The target is a TfoX/Sxy family protein from a Rhodocyclaceae bacterium.

Target sequence: MSAPAPNTGPLEHLPNLGPKSAAWLAQVGIRDTATLRALGVEEALRRLLAAGMNPSLNLAYALHAGLDGRHWQSLGPEERSGLILLMDGLRAARRDAAADRAD

Starting nanobody, numbered sequentially rather than by an antibody scheme: EVQLVESGGGLVQPGGSLRLSCAASGYNISDYINGWYRQAPGKGREFVAAIFGGGEITYADSVKGRFTISRDNSKNTVYLQMNSLRAEDTAVYYCAALERGYSIRAYWGQGTQVTVSS

Backbone model:
């Protein structure tokens, strides 16, 4: 079974990713699709949150769907709820880390 | 196939405690992000707690200090210990598991009812 032909090359070529999001990713060391794929959506979102950015749920959808060569509107319910869980958990983790530093 | 089965719900008085269990099969819970959500009547699902594959634990602010998520890898089971329960905690509680990596897919149990009432 051959691998799908996922998007490769610059992040701007992903079907759902705009220039603002591509710039955010570049700031955290993710400048192309190969790097994003190697790190995964979880690590990409962790880096954005740790850098003080506020990635949206739509960005999480766009990253996951874009690596698969799909539009984010085609994501199924299990994928959407998985990305919701991921984002909820990562936002709570950043909030906890910020609270610890304020003490 | 991945299956999640919640248990441990019930009727409890305010201030009481319950321990929910989520028995998993078809996957190793240590390879997944495991979490709990709840849904009160007429409301959307609300995040409660998560435990990440490396052991990092996070909570919603509304339950922090009262609820504890844990796991027992030998029983392939995730727990939610709920203490100091309030009427506002009344909901159906769902466990969830999220496959890690670029294959992002969540699995959900059928839910267990928790009712906090005088």
């Amino acid at each position: 079974m051959s691998a799908p032909a996922p998007n490769t090359g610059p992040l701007e070529h992903l079907p759902n990713l705009g220039p603002k999001s591509a710039a955010w990713l570049a700031q955290v060391g993710i400048r192309d699709t190969a790097t994003l794929r190697a790190l995964g959506v979880e690590e990409a979102l962790r880096r954005l949150l740790a850098a003080g950015m506020n990635p949206s749920l739509n960005l999480a959808y766009a990253l996951h769907a874009g690596l698969d060569g799909r539009h984010w509107q085609s994501l199924g319910p299990e994928e959407r709820s998985g990305l919701i869980l991921l984002m909820d958990g990562l936002r709570a983790a950043r909030r906890d880390a910020a609270a610890d530093r304020a003490d | 196939e991945v299956q999640l089965v919640e248990s441990g719900g019930g009727l409890v008085q305010p201030g009481g405690s319950l321990r929910l269990s989520c028995a998993a099969s078809g996957y190793n819970i240590s390879d997944y992000i495991n979490g709990w959500y709840r849904q009160a009547p007429g409301k959307g699902r609300e995040f409660v707690a998560a435990i990440f594959g490396g052991g990092e634990i996070t909570y919603a602010d509304s339950v922090k200090g009262r609820f504890t998520i844990s796991r027992d890898n030998s029983k392939n089971t995730v727990y939610l210990q709920m203490n100091s329960l309030r009427a506002e905690d009344t909901a159906v509680y769902y466990c969830a598991a999220l496959e890690r990596g670029y294959s992002i897919r969540a699995y959900w149990g059928q839910g267990t009812q928790v009712t906090v009432s005088s």

All structures and binding effects described here are computed, and none is measured.

## Aspartate at 52

What does aspartate do in place of the binder's Phe52, in CDR2?

It is predicted to impair binding relative to the reference, the best design so far and for now the starting one. Phe52 lies against the target's Gly89 and Leu90, while the variant cannot be placed reliably. A charge probably suits this nonpolar patch poorly.

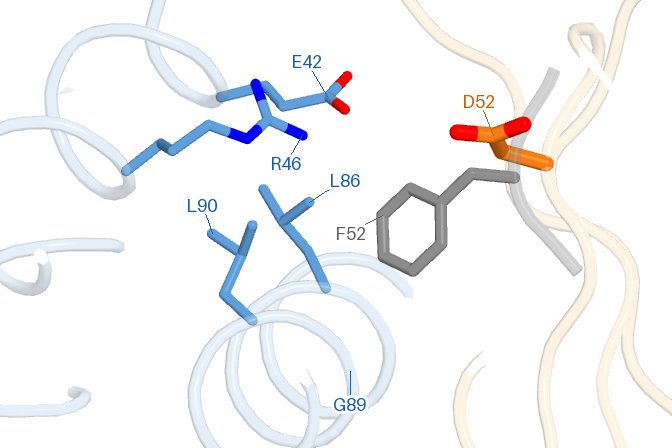
Aspartate (orange) in place of Phe52 (gray), with target residues including Gly89 and Leu90 in blue. Here and below, any dashes link polar atoms that lie close in one sampled model; the text goes by what most predictions agree on, which may be fewer bonds.

## Tryptophan at 98

How does tryptophan fare in place of Leu98, in CDR3?

The variant is inferior by the score. Leu98 meets the target's Gly82 and Leu86, but with tryptophan the pose is uncertain, perhaps because the double ring lacks room.

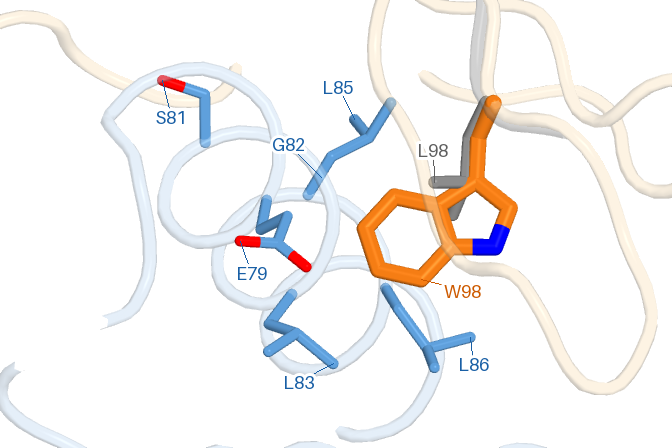
Tryptophan in place of Leu98, with target Gly82 and Leu86.

## Positions 33 and 58

What about alanine in place of CDR1's Ile33, with phenylalanine in place of CDR2's Thr58?

Predicted binding is essentially unchanged, and the reference stays. Ile33 only grazes the target, and alanine makes no lasting contact. Phe58 keeps threonine's contact with target Ala92 but not Ala93, so the ring appears to add little.

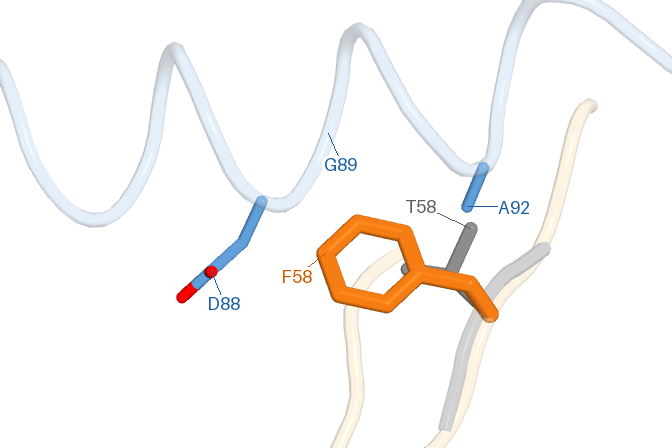
Phenylalanine in place of Thr58 near target Ala92, with the old binder laid onto the new pose.

## Positions 57 and 98

Does phenylalanine in place of CDR2's Ile57, with valine in place of Leu98, matter?

The variant is about level by the score and is not kept. Either residue at 57 just brushes target Asp96. Val98 still meets target Gly82 and trades Leu86 for Leu85, apparently an even exchange.

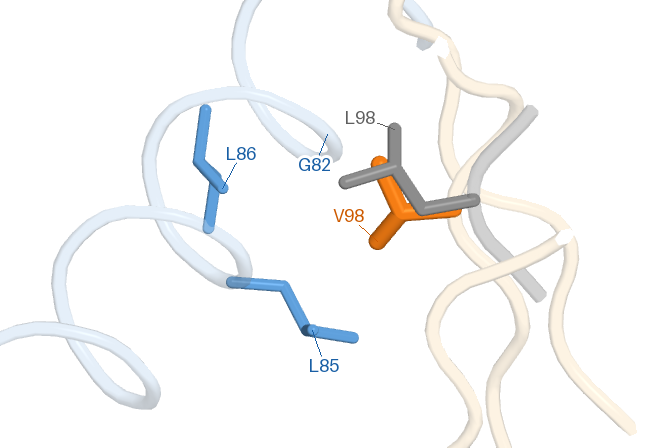
Valine in place of Leu98, with target Gly82, Leu85 and Leu86.

## Positions 52 and 59

What follows from glutamine in place of Phe52 and phenylalanine in place of Tyr59, both in CDR2?

The pair is predicted to impair binding, and no dependable pose emerges. Tyr59 hardly reaches target Ala92, so the loss of Phe52's nonpolar contacts is the likelier cause, though it is not isolated.

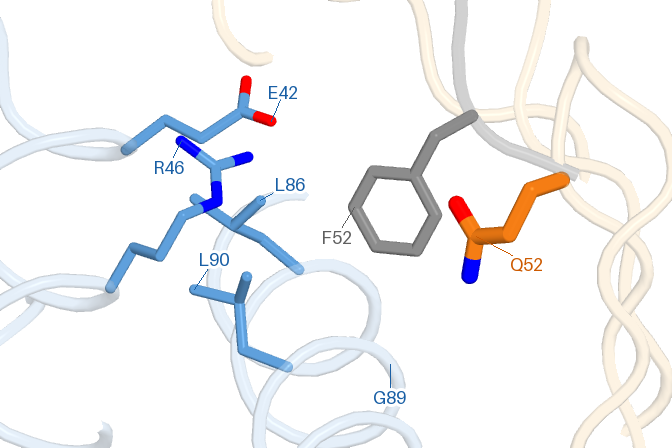
Glutamine in place of Phe52, with target Gly89 and Leu90.

## Positions 58 and 103

How do valine in place of Thr58 and threonine in place of CDR3's Ser103 fare?

This variant is superior by the score and becomes the reference. Valine swaps threonine's hydroxyl for a methyl, keeping target Ala92 and Ala93 and adding Gly89. Thr103 rests against target His64, where serine had no stable contact, and the binder's Ile104 now meets His64 through a backbone hydrogen bond. Either substitution could be responsible.

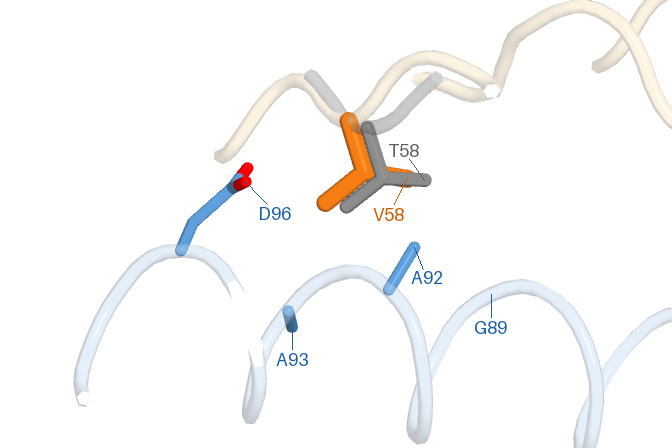
Valine in place of Thr58, with target Gly89, Ala92 and Ala93.

## Tryptophan at 58

What happens with tryptophan in place of Val58?

It is predicted to impair binding severely. Valine fits against the target's Gly89, Ala92 and Ala93, whereas this variant has no trustworthy pose. Phenylalanine seemed tolerable here, so the still larger ring may exceed the available space.

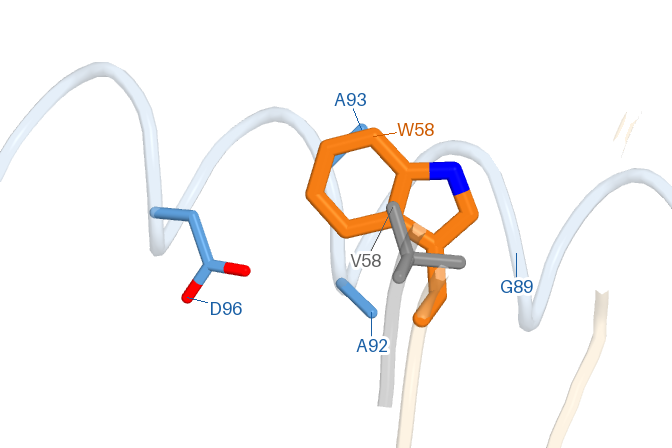
Tryptophan in place of Val58, with target Gly89, Ala92 and Ala93.

## Alanine at 98

And alanine in place of Leu98?

The substitution is predicted to improve binding and is carried forward. Leucine touches target Gly82, Leu85 and Leu86, and alanine retains only Gly82. Other contacts come and go, with the binder's Ile33 reaching target Leu85 and Ala106 meeting target Ser81. A small side chain may let the surrounding residues settle better against this helix.

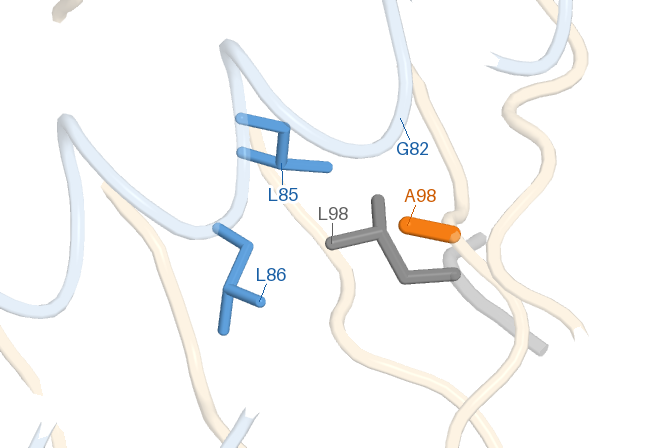
Alanine in place of Leu98, with target Gly82, Leu85 and Leu86.

## Histidine at 52

Can histidine serve in place of Phe52?

The variant is far inferior by the score. Histidine keeps target Gly89 and Leu90 and adds Leu86, so lost contacts do not explain the result. Burying its polar nitrogens against a nonpolar surface may be costly.

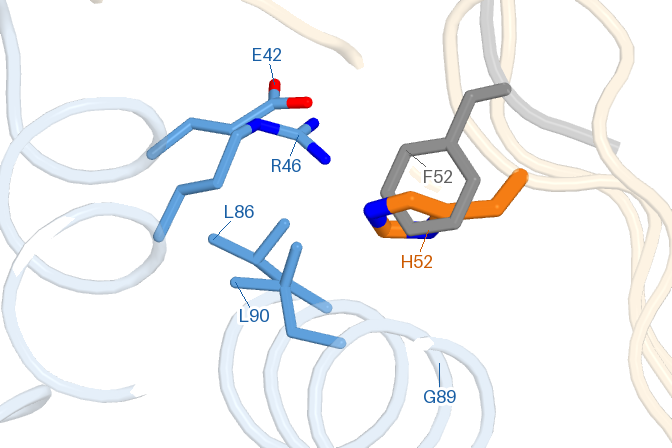
Histidine in place of Phe52, with target Leu86, Gly89 and Leu90.

## Leucines at 33 and 52

What does leucine do in place of both Ile33 and Phe52?

Together they are predicted to improve binding, giving a new reference. Leu33 meets target Leu85 and Leu86 just as isoleucine does, while Leu52 keeps Gly89 and gives up Leu90. Both sites stay nonpolar, but the contacts neither explain the gain nor show which leucine supplies it.

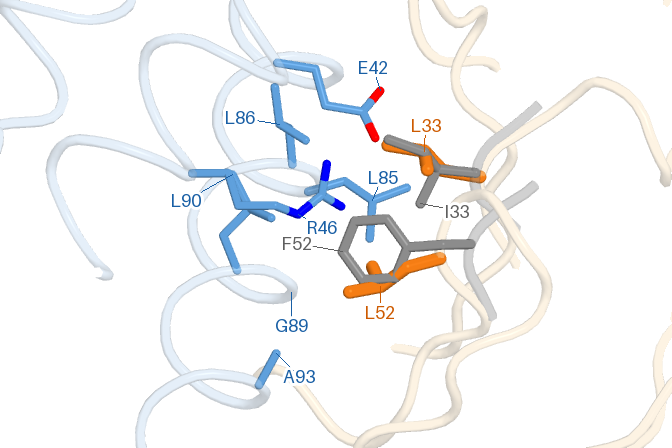
Leucines in place of Ile33 and Phe52, with target Leu85, Leu86, Gly89 and Leu90.

## Positions 33 and 98

What comes of histidine in place of Leu33 and glutamine in place of Ala98?

By the score, the variant is much inferior. His33 leaves target Leu85 and Leu86 for a hydrogen bond with Glu42. Gln98 presses on target Gly82 and Leu85, which alanine only skims in the reference. Lost nonpolar contact and added polar bulk could both contribute.

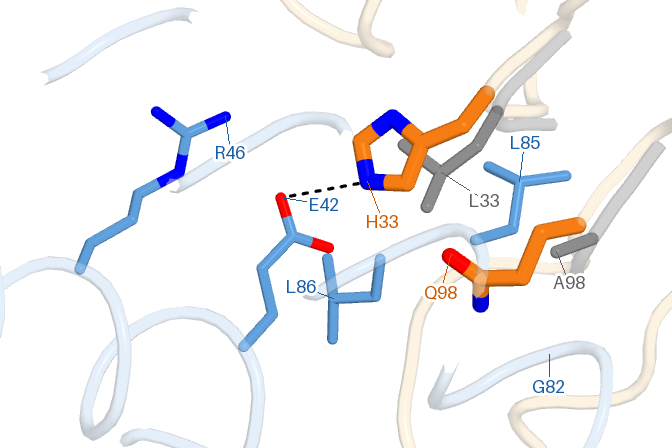
Histidine in place of Leu33 and glutamine in place of Ala98, with target Glu42, Gly82, Leu85 and Leu86.

## Positions 100 and 102

How does CDR3 respond to tyrosine in place of Arg100 and serine in place of Tyr102?

The changes are predicted to impair binding. Arg100's salt bridge with target Glu42 disappears, as does Tyr102's hydrogen bond to target Asp68. Tyr100 finds no lasting partner and Ser102 only brushes target His64, so either loss may matter.

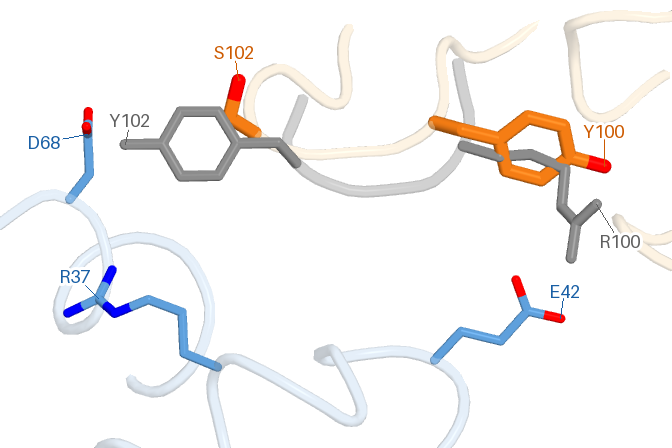
Tyrosine in place of Arg100 and serine in place of Tyr102, with target Glu42 and Asp68.

## Positions 33 and 52

What about phenylalanine in place of Leu33 and arginine in place of Leu52?

The result is far inferior by the score, with no reliable pose. The leucines cover target Leu85, Leu86 and Gly89. A charge at 52 fits the pattern of earlier polar residues there, although the ring at 33 could also interfere.

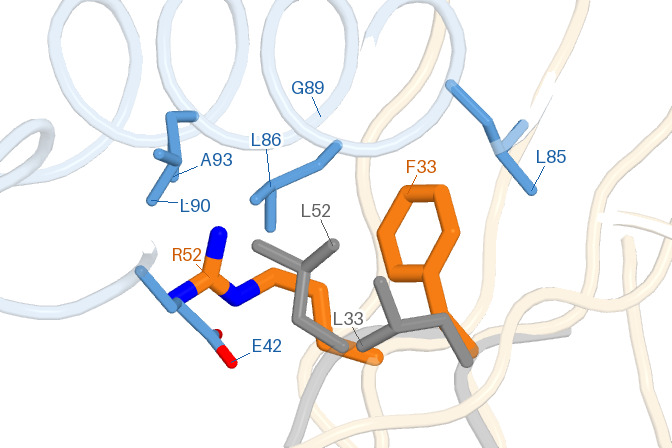
Phenylalanine in place of Leu33 and arginine in place of Leu52, with target Leu85, Leu86 and Gly89.

## Positions 56 and 58

How do valine in place of CDR2's Glu56 and asparagine in place of Val58 fare?

They are predicted to impair binding greatly. Position 56 is marginal to the interface before and after. Asn58 keeps valine's contacts and adds hydrogen bonds to the backbone of target Gly89 and Ala93. These may not repay the cost of stripping water from the amide, though removing Glu56's charge could also count.

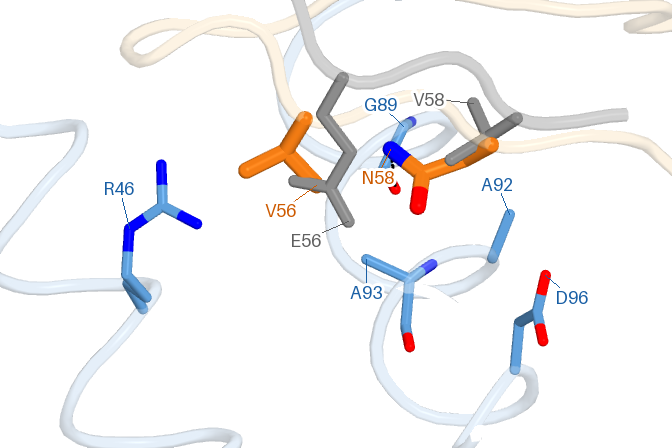
Asparagine in place of Val58 and valine in place of Glu56, with target Arg46, Gly89, Ala92 and Ala93.

## Positions 33 and 97

What happens with tyrosine in place of Leu33 and valine in place of CDR3's Ala97?

This variant is inferior by the score. Tyr33 keeps target Leu86 and hydrogen-bonds to Glu42 but loses Leu85, which either residue at 97 only grazes. As with histidine, reaching Glu42 may be a poor trade, but the two substitutions are not tested apart.

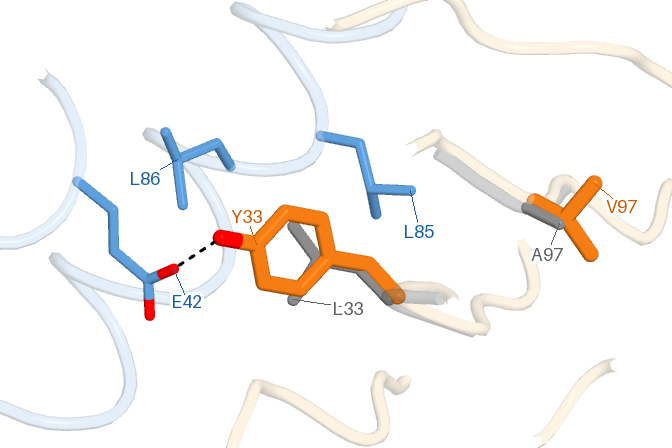
Tyrosine in place of Leu33 and valine in place of Ala97, with target Glu42, Leu85 and Leu86.

## Positions 53 and 105

What do aspartate in place of CDR2's Gly53 and tyrosine in place of CDR3's Arg105 do?

The pair is predicted to impair binding sharply. Asp53 brings a negative charge near target Glu42, which glycine scarcely contacts. Arg105 lies against target Glu78, whereas tyrosine shifts to Glu79. Both changes make the binder less positive beside acidic residues, a plausible shared cause.

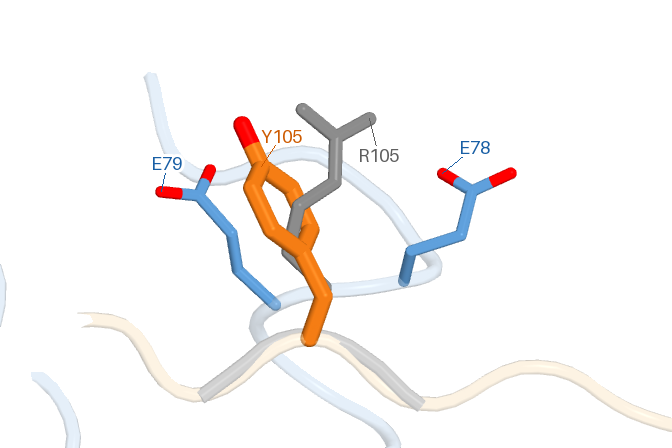
Tyrosine in place of Arg105, with target Glu78 and Glu79.

## Isoleucine at 98

How does isoleucine compare in place of Ala98?

It is far inferior by the score. Isoleucine sits more firmly on target Gly82 and Leu85, but the binder's Leu33 loses target Leu86 and its Trp108 loses target Ser81. Bulk here seems to unsettle the neighbors even when it is nonpolar.

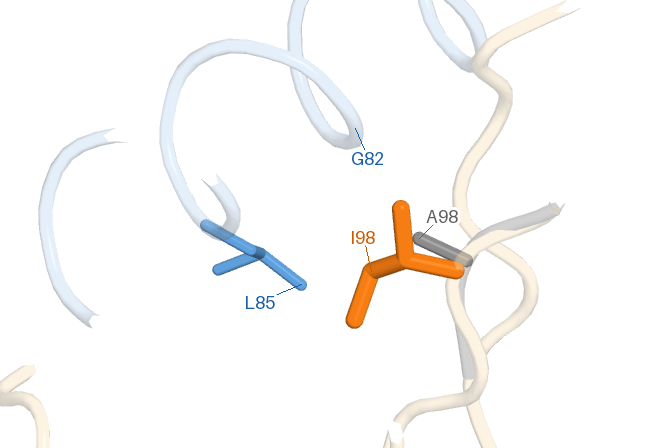
Isoleucine in place of Ala98, with target Gly82 and Leu85.

## What the target wants

The best design carries Leu33, Leu52, Val58, Ala98 and Thr103. It is far superior to the start by the score, and its interface is modelled with confidence.

Final sequence: EVQLVESGGGLVQPGGSLRLSCAASGYNISDYLNGWYRQAPGKGREFVAAILGGGEIVYADSVKGRFTISRDNSKNTVYLQMNSLRAEDTAVYYCAAAERGYTIRAYWGQGTQVTVSS

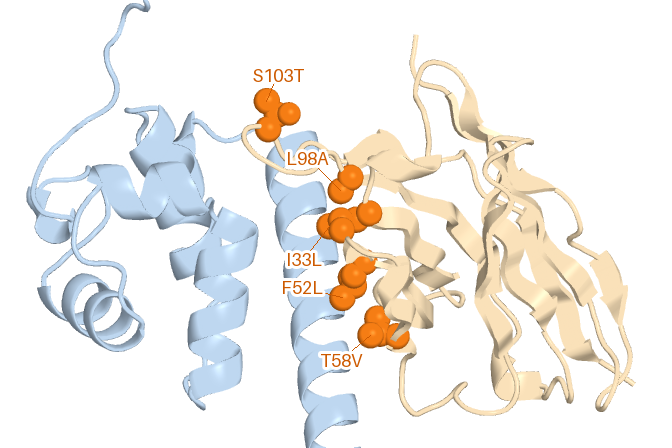
The final complex, with the target pale blue, the binder pale orange and the changed side chains as orange spheres.

The predictions favor modest nonpolar side chains along the target's helix: leucine at binder position 33 against Leu85 and Leu86, leucine at 52 against Gly89, and valine at 58 against Gly89, Ala92 and Ala93. Position 98, facing Gly82, does best with alanine, the only gain traced to a single substitution.

Around these, the predictions favor keeping Arg100 paired with target Glu42, Tyr102 with Asp68 and Arg105 beside Glu78. The binder's Tyr37, Phe47, Lys64, Ile104, Ala106 and Trp108 also carry the modelled interface, but are never varied.

The predictions disfavor polar or charged residues at 52, tryptophan at 58 and bulk at 98. Less certainly, since they come with other substitutions, they disfavor rings at 33, asparagine at 58 and a negative charge near target Glu42. Extra contacts or hydrogen bonds do not by themselves mean better predicted binding.